Recognition of a zinc-binding protein by a designed nanobody

The starting design is a nanobody (VHH) that sits against two helices and the adjoining loops of a zinc-binding protein from unclassified Candidatus Riflebacteria. All structures and outcomes described here are computed predictions, untested by experiment.

Target sequence: MSDCCKNDGKGLIYVCAGGSNVGQLTVEAGKALDSAGDAVMGCLAGLGGHVPGMVASAASGVPVLVIDGCSIACGKKIVDHLGLQGYGYVDVTALGIKKEHNVNKTPAHQIDETVSACRKELARISKKSSNIPGSGCCS

Starting design: QVQLQESGGGLVQAGGSLRLSCVASGRSISDDTMVWFRQAPGKERKFVAAIYRGDTDYAESVKGRFTISRDNAKNTVHLQMNSLKPEDTAVYYCHSIALGRGEQYWGKGTQVTVSS

The two are predicted to dock like this:
């Protein structure tokens, strides 16, 4: 439910969920990272809609990773509007995956490639936000 | 350039009530997202409640017991805390998030201690 300690120390992932293959790859990567326990998938639409609890979560000081499908960077623009600093960022097309208007084209190897890039970013931003004294709920 | 100052903390018995206030100075916070966080010793800061205009959200652990509200004329946000439990013991922080300005501000915190 709302057991914050369950995901303490984990980052939040926001995915663009756009209407293209690369947009849907952000969704598949976010789901995989959440399912594997790497981070907790948040609601980017809630940030754009100014839902107060969701805005508060993004701004709480936990690591934030944003995954955009392409260089239009809708997710990045939303989190910049919040004033977030130091978040991690992955652009699926910057990995060499071409954008196509086909929401169903999310082959497993491209999901794996996107997940790998996201894990590198999560590791990088977790070092920057490493804990103040005390154990926190995760490393 | 916003400064936030919390007050209203203290020692209270389980089942009791407290009302926290967060007064802002420097500019109006009427269009900010205002948040209460709490931090128990040795633990990470946790979300409690948030308000943006007329919309409110609460952590599940406080829903039904705590109420966030705001008085824009006094540039103040309140947290009414009822049916307090020892688990609510923490330093409570007021936080403002100025959407579109790229600004965030934290208060210095107020201690709430709930004895069993």

Residues are numbered sequentially along each chain, not by an antibody scheme. The target's Pro52 is surrounded by the binder's Thr33 in CDR1 and Ala50, Tyr52 and Asp55 in CDR2. Binder Tyr52 also hydrogen-bonds to target His50, and binder Asp57 to the backbone of target Gly53. Further along the helix, the binder's Val35, Phe37 and Phe47 cover target Ala56. In CDR3, Ile97 meets target Val55 and Ala59, Leu99 lies against target His50 and Leu82, and Gly100 forms a main-chain hydrogen bond with target His81. Each candidate is compared with its parent, the best design up to that point.

1. The pair I51F and H95S is predicted to be tolerated. Binder residue 51, in CDR2, only grazes target Pro52 as either isoleucine or phenylalanine. In CDR3, serine gives up the faint contact of His95 with target Ala59, while binder Gln104 gains a hydrogen bond to that alanine's backbone. These small exchanges bring no net gain, and the starting design remains the parent.

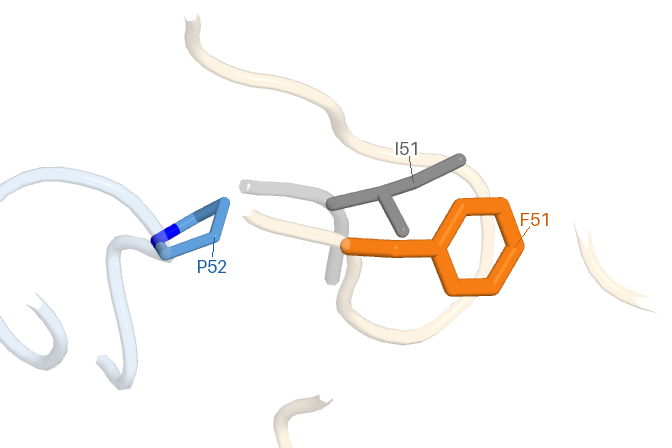
I51F beside target Pro52, with the old side chain in gray, the new one in orange and the target in blue. Dashes in these pictures mark polar contacts in a single prediction; the description keeps to bonds found in a majority of the models.

2. Combining D55L in CDR2 with G102E in CDR3 is predicted to be damaging. In the parent, Asp55 rests against target Pro52 and Gly102 just reaches target Gly83. The candidate cannot be placed reliably on the target, so its contacts are unknown. Losing the aspartate or the flexibility of glycine could each be responsible. Neither substitution is kept.

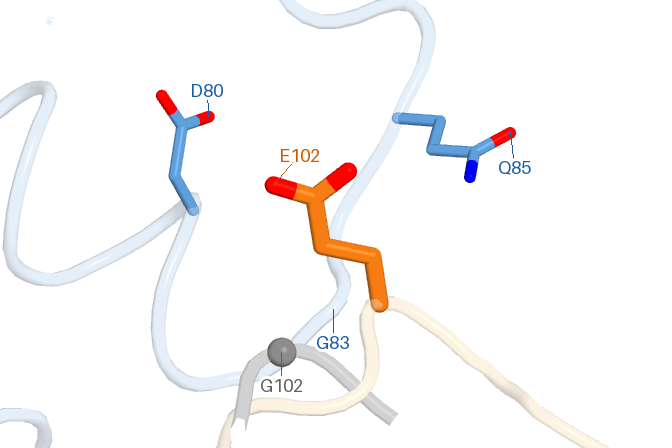
G102E with target Asp80, Gly83 and Gln85.

3. A50S with L99F is predicted to be severely damaging. The parent's Ala50 touches target Pro52, and its Leu99 lies against target His50 and Leu82. No dependable complex emerges for the candidate. A hydroxyl may suit the nonpolar proline ring poorly, or phenylalanine may crowd the CDR3 site, but the two effects cannot be separated. The parent stands.

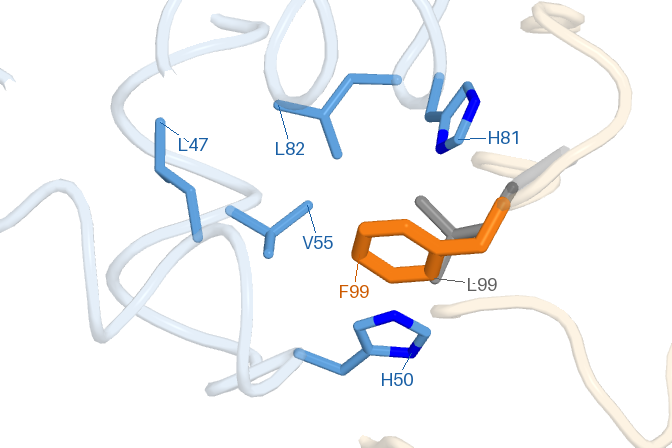
L99F among target Leu47, His50, Val55, His81 and Leu82.

4. Two CDR2 substitutions, D55S and D57V, are together predicted to be strongly damaging. They remove the aspartate lying against target Pro52 and the one bonded to the backbone of target Gly53. Valine has no side-chain group that could make such a bond, a plausible cost, although the candidate's binding mode is too uncertain to confirm it. Both aspartates stay.

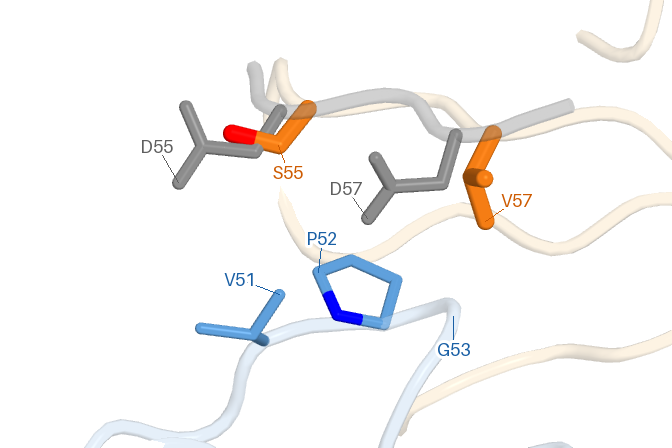
D57V and D55S near target Val51, Pro52 and Gly53.

5. T33I, in CDR1, is predicted to be advantageous. Isoleucine keeps threonine's contacts with target Pro52 and Val55 and extends to target His50, while binder Leu99 loses touch with target Leu82. Both side chains branch at the beta carbon, but isoleucine is longer and has no hydroxyl, so it probably covers this largely nonpolar patch better. This candidate becomes the parent.

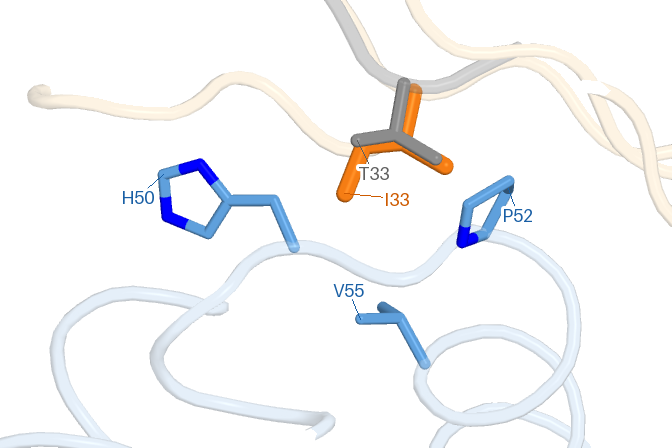
T33I against target His50, Pro52 and Val55.

6. For I33V with E103S, the prediction is that the change is tolerated. Valine retains the contacts with target Pro52 and Val55 but falls short of His50, which suggests that nonpolar character at binder position 33 matters more than reach. Residue 103, in CDR3, merely skims target Leu82 and Gly83 in either form. The parent is unchanged.

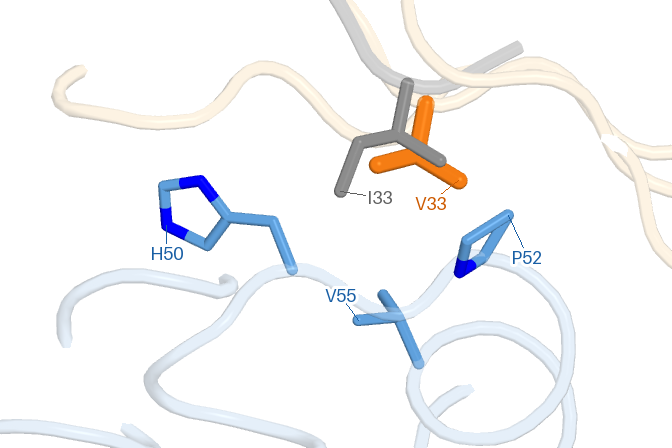
I33V with target His50, Pro52 and Val55.

7. A50D and D55E together are predicted to be severely damaging. Both original residues touch target Pro52, and the candidate has no well-defined placement. Aspartate at binder position 50 would put a charge where a methyl group meets the proline, probably at a cost in desolvation, and the longer glutamate may also fit poorly. The pair is discarded.

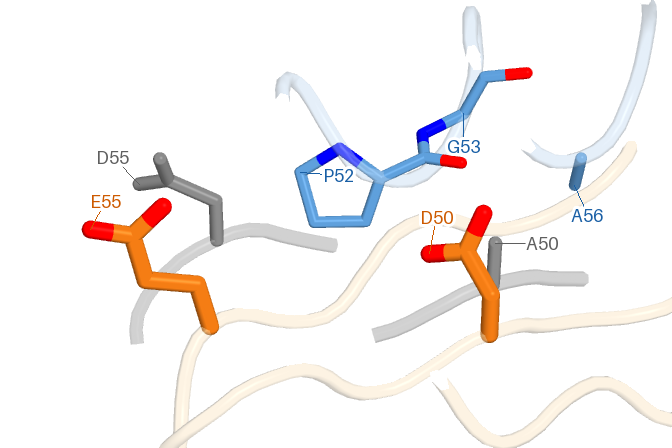
A50D and D55E near target Pro52, Gly53 and Ala56.

8. The single substitution Y52M is predicted to be damaging. The binder's tyrosine lies against target His50 and Pro52 and hydrogen-bonds to the histidine. Methionine still touches His50 but loses both the bond and the proline contact. A flexible thioether seems a poor replacement for a flat ring with a polar tip, and tyrosine is retained.

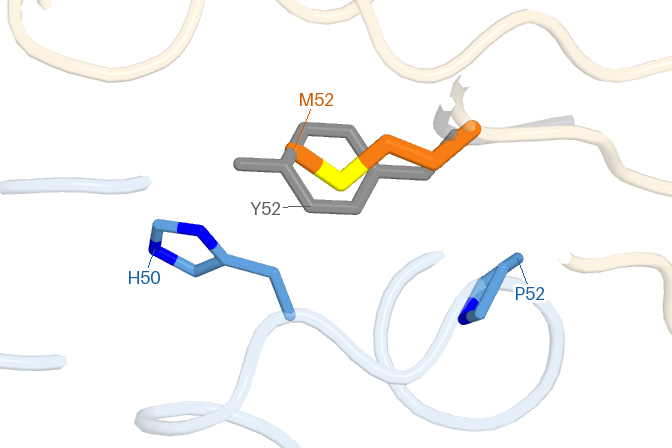
Y52M beside target His50 and Pro52.

9. I33T combined with Y52K is predicted to be highly damaging. In the parent, these two side chains together cover target His50, Pro52 and Val55, whereas the candidate's contacts cannot be assigned with confidence. Threonine undoes an earlier gain, and lysine puts a charged, flexible chain in place of the ring, so both probably contribute. Neither is carried forward.

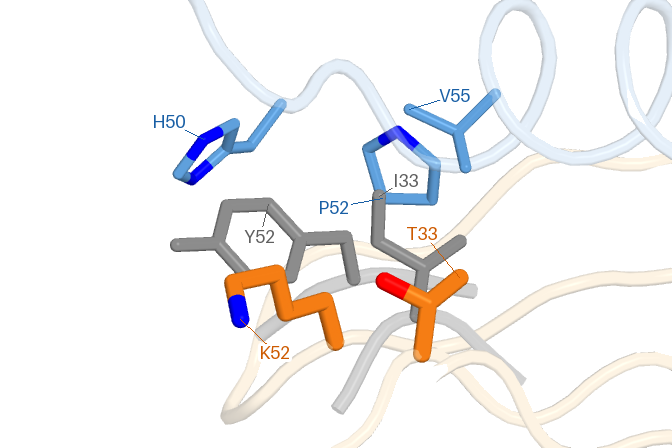
I33T and Y52K with target His50, Pro52 and Val55.

10. The candidate carrying T56Y and L99I is predicted to be advantageous. In CDR2, residue 56 has only a glancing contact with target Pro52 before and after. In CDR3, Leu99 touches target His50 and His81 in this parent, and isoleucine keeps only His50. The contacts do not explain the gain, and neither substitution can be credited alone. Both pass into the new parent.

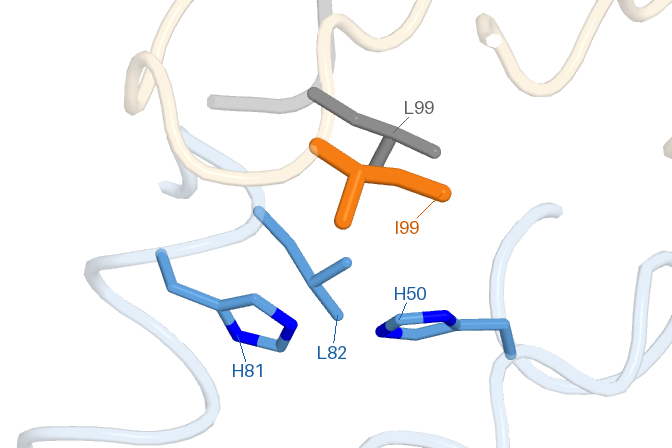
L99I near target His50, His81 and Leu82.

11. Pairing I33T with Y52R is predicted to be severely damaging. Binder Ile33 covers target His50, Pro52 and Val55, and binder Tyr52 touches the first two, here without its hydrogen bond. As with lysine, no reliable arrangement is found. Arginine's planar, charged end apparently cannot stand in for the ring, though the return to threonine again confounds the comparison. The parent is kept.

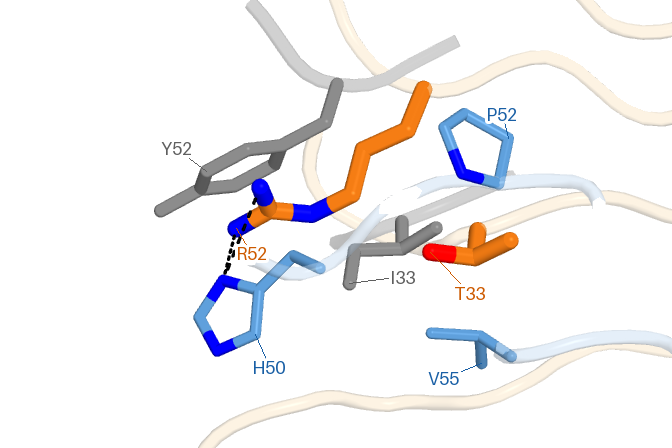
I33T and Y52R with target His50, Pro52 and Val55.

12. Q104I, in CDR3, is predicted to be strongly damaging. In the parent, Gln104 hydrogen-bonds to the backbone of target Leu82 and rests on target Gly83. Isoleucine preserves the glycine contact but loses the bond, and a new contact between binder Ile97 and target Ala59 does not compensate. This stretch of target backbone appears to need a polar partner, and glutamine stays.

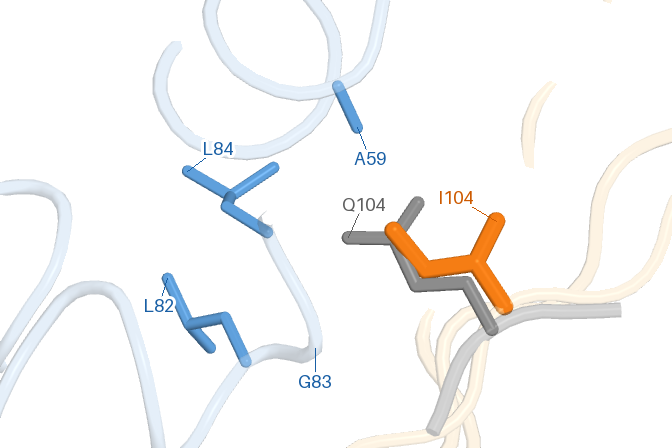
Q104I among target Ala59, Leu82, Gly83 and Leu84.

13. At the same position, Q104F is predicted to be highly damaging. The ring touches target Ala59, Gly83 and Leu84, but the hydrogen bond is again absent and the nanobody shifts. Binder Ile97 trades target Leu82 for Ala59, and binder Ile33 leaves target His50. Two different hydrophobic replacements thus point to the value of the glutamine amide. The substitution is dropped.

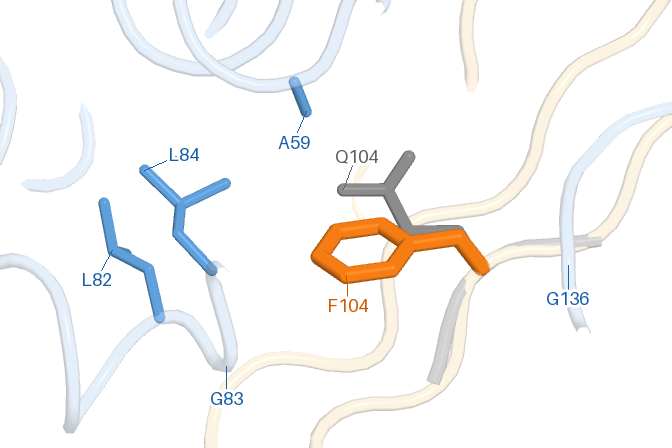
Q104F near target Ala59, Leu82, Gly83 and Leu84, with the parent laid onto the candidate's pose.

14. I51L is predicted to be tolerated. Like isoleucine, leucine at this CDR2 position only brushes target Pro52. Moving the branch point of a side chain so little involved in the interface seems to make no difference, and the parent remains as it is.

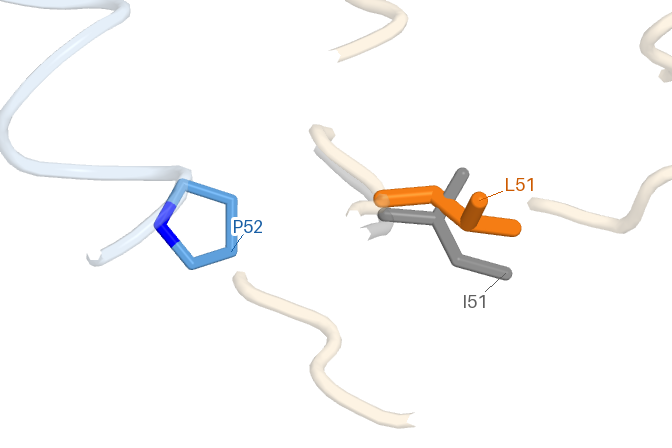
I51L beside target Pro52.

15. Together, I51V and G100D are predicted to be advantageous. Binder residue 51 stays at the margin of target Pro52, while Asp100 loses glycine's main-chain bond to target His81 and makes no lasting contact. Elsewhere, binder Tyr52 regains its hydrogen bond to target His50, and binder Ile99 reaches His81. The benefit may therefore be indirect, through a resettling of the loops, and cannot be assigned to either substitution. This candidate becomes the parent.

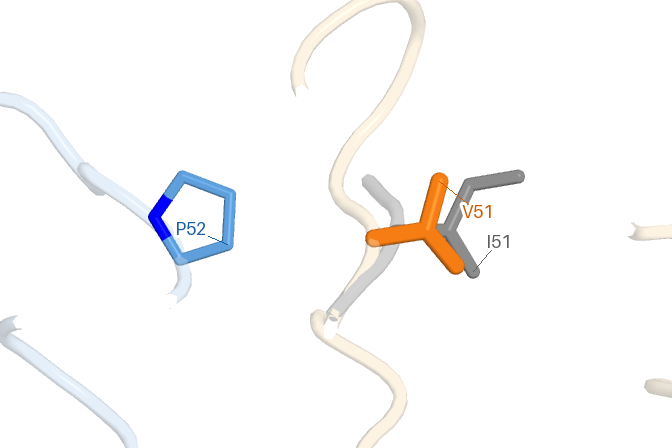
I51V beside target Pro52.

16. D57W with E103R is predicted to be damaging. Tryptophan spreads over target Val51, Pro52 and Gly53 but forfeits the aspartate's hydrogen bond to the Gly53 backbone. Binder residue 103 remains at the fringe of target Leu82 and Gly83. The lost bond is a likely cause, although the charge reversal at 103 may contribute. The pair is not adopted.

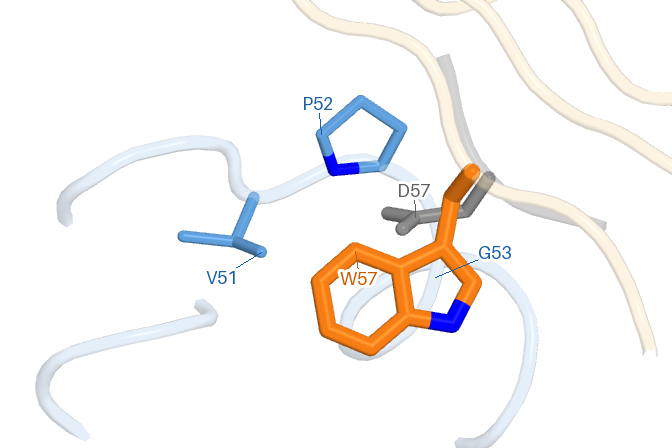
D57W against target Val51, Pro52 and Gly53.

17. The combination of I33H and I97L is predicted to be severely damaging. Histidine touches target Pro52 and Val55 where isoleucine touches His50 and Val55, and Leu97 keeps only a trace of isoleucine's packing against target Val55 and Leu82. The nanobody moves: its Tyr52 loses the bond to target His50, and its Gln104 loses both Leu82 and Gly83. Altered shape around Val55 may unseat these polar contacts. The parent is retained.

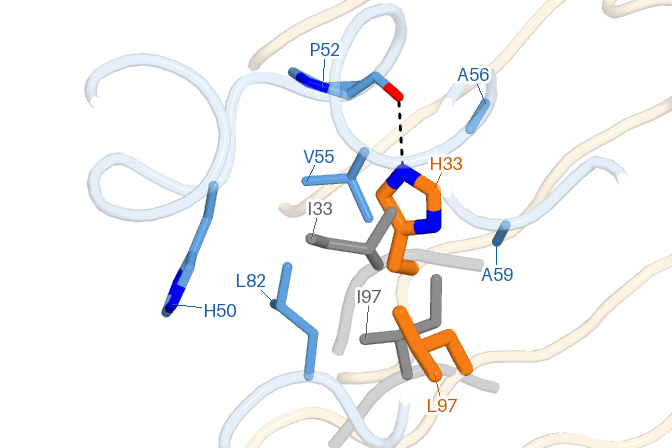
I33H and I97L among target His50, Pro52, Val55, Ala56, Ala59 and Leu82.

The best design overall is candidate 15, which carries T33I, I51V, T56Y, L99I and G100D. It is predicted to be far better than the starting design, and its interface is modelled with confidence.

Final design: QVQLQESGGGLVQAGGSLRLSCVASGRSISDDIMVWFRQAPGKERKFVAAVYRGDYDYAESVKGRFTISRDNAKNTVHLQMNSLKPEDTAVYYCHSIAIDRGEQYWGKGTQVTVSS

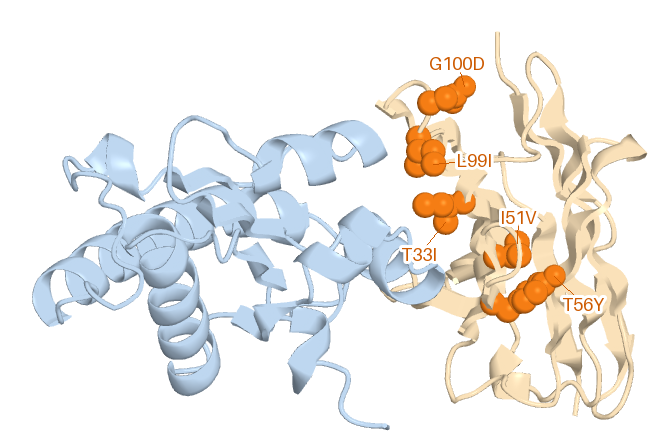
The final complex, with the target in pale blue, the binder in pale orange and the side chains that differ from the start as orange spheres.

The predictions favor a binder that fits nonpolar side chains closely around the target's Pro52, Val55 and Ala56. That means isoleucine or valine at binder position 33 and probably a small alanine at 50, with Val35, Phe37 and Phe47, never varied, covering target Ala56. In CDR3, Ile97 bridges target Val55 and Leu82, and Ile99 lies against target His50 and His81.

Around this core, they favor hydrogen bonds from binder Tyr52 to target His50, from binder Asp57 to the Gly53 backbone, and from binder Gln104 to the Leu82 backbone. Single substitutions support the tyrosine and glutamine, whereas the case for Asp57 and its neighbor Asp55 rests on paired changes. Binder position 51 accepts several hydrophobic residues. The changes to avoid are those that trade a hydrogen-bonding side chain for hydrophobic bulk and, on the evidence of pairs, those that bring charge or greater polarity to binder positions 33, 50 or 52.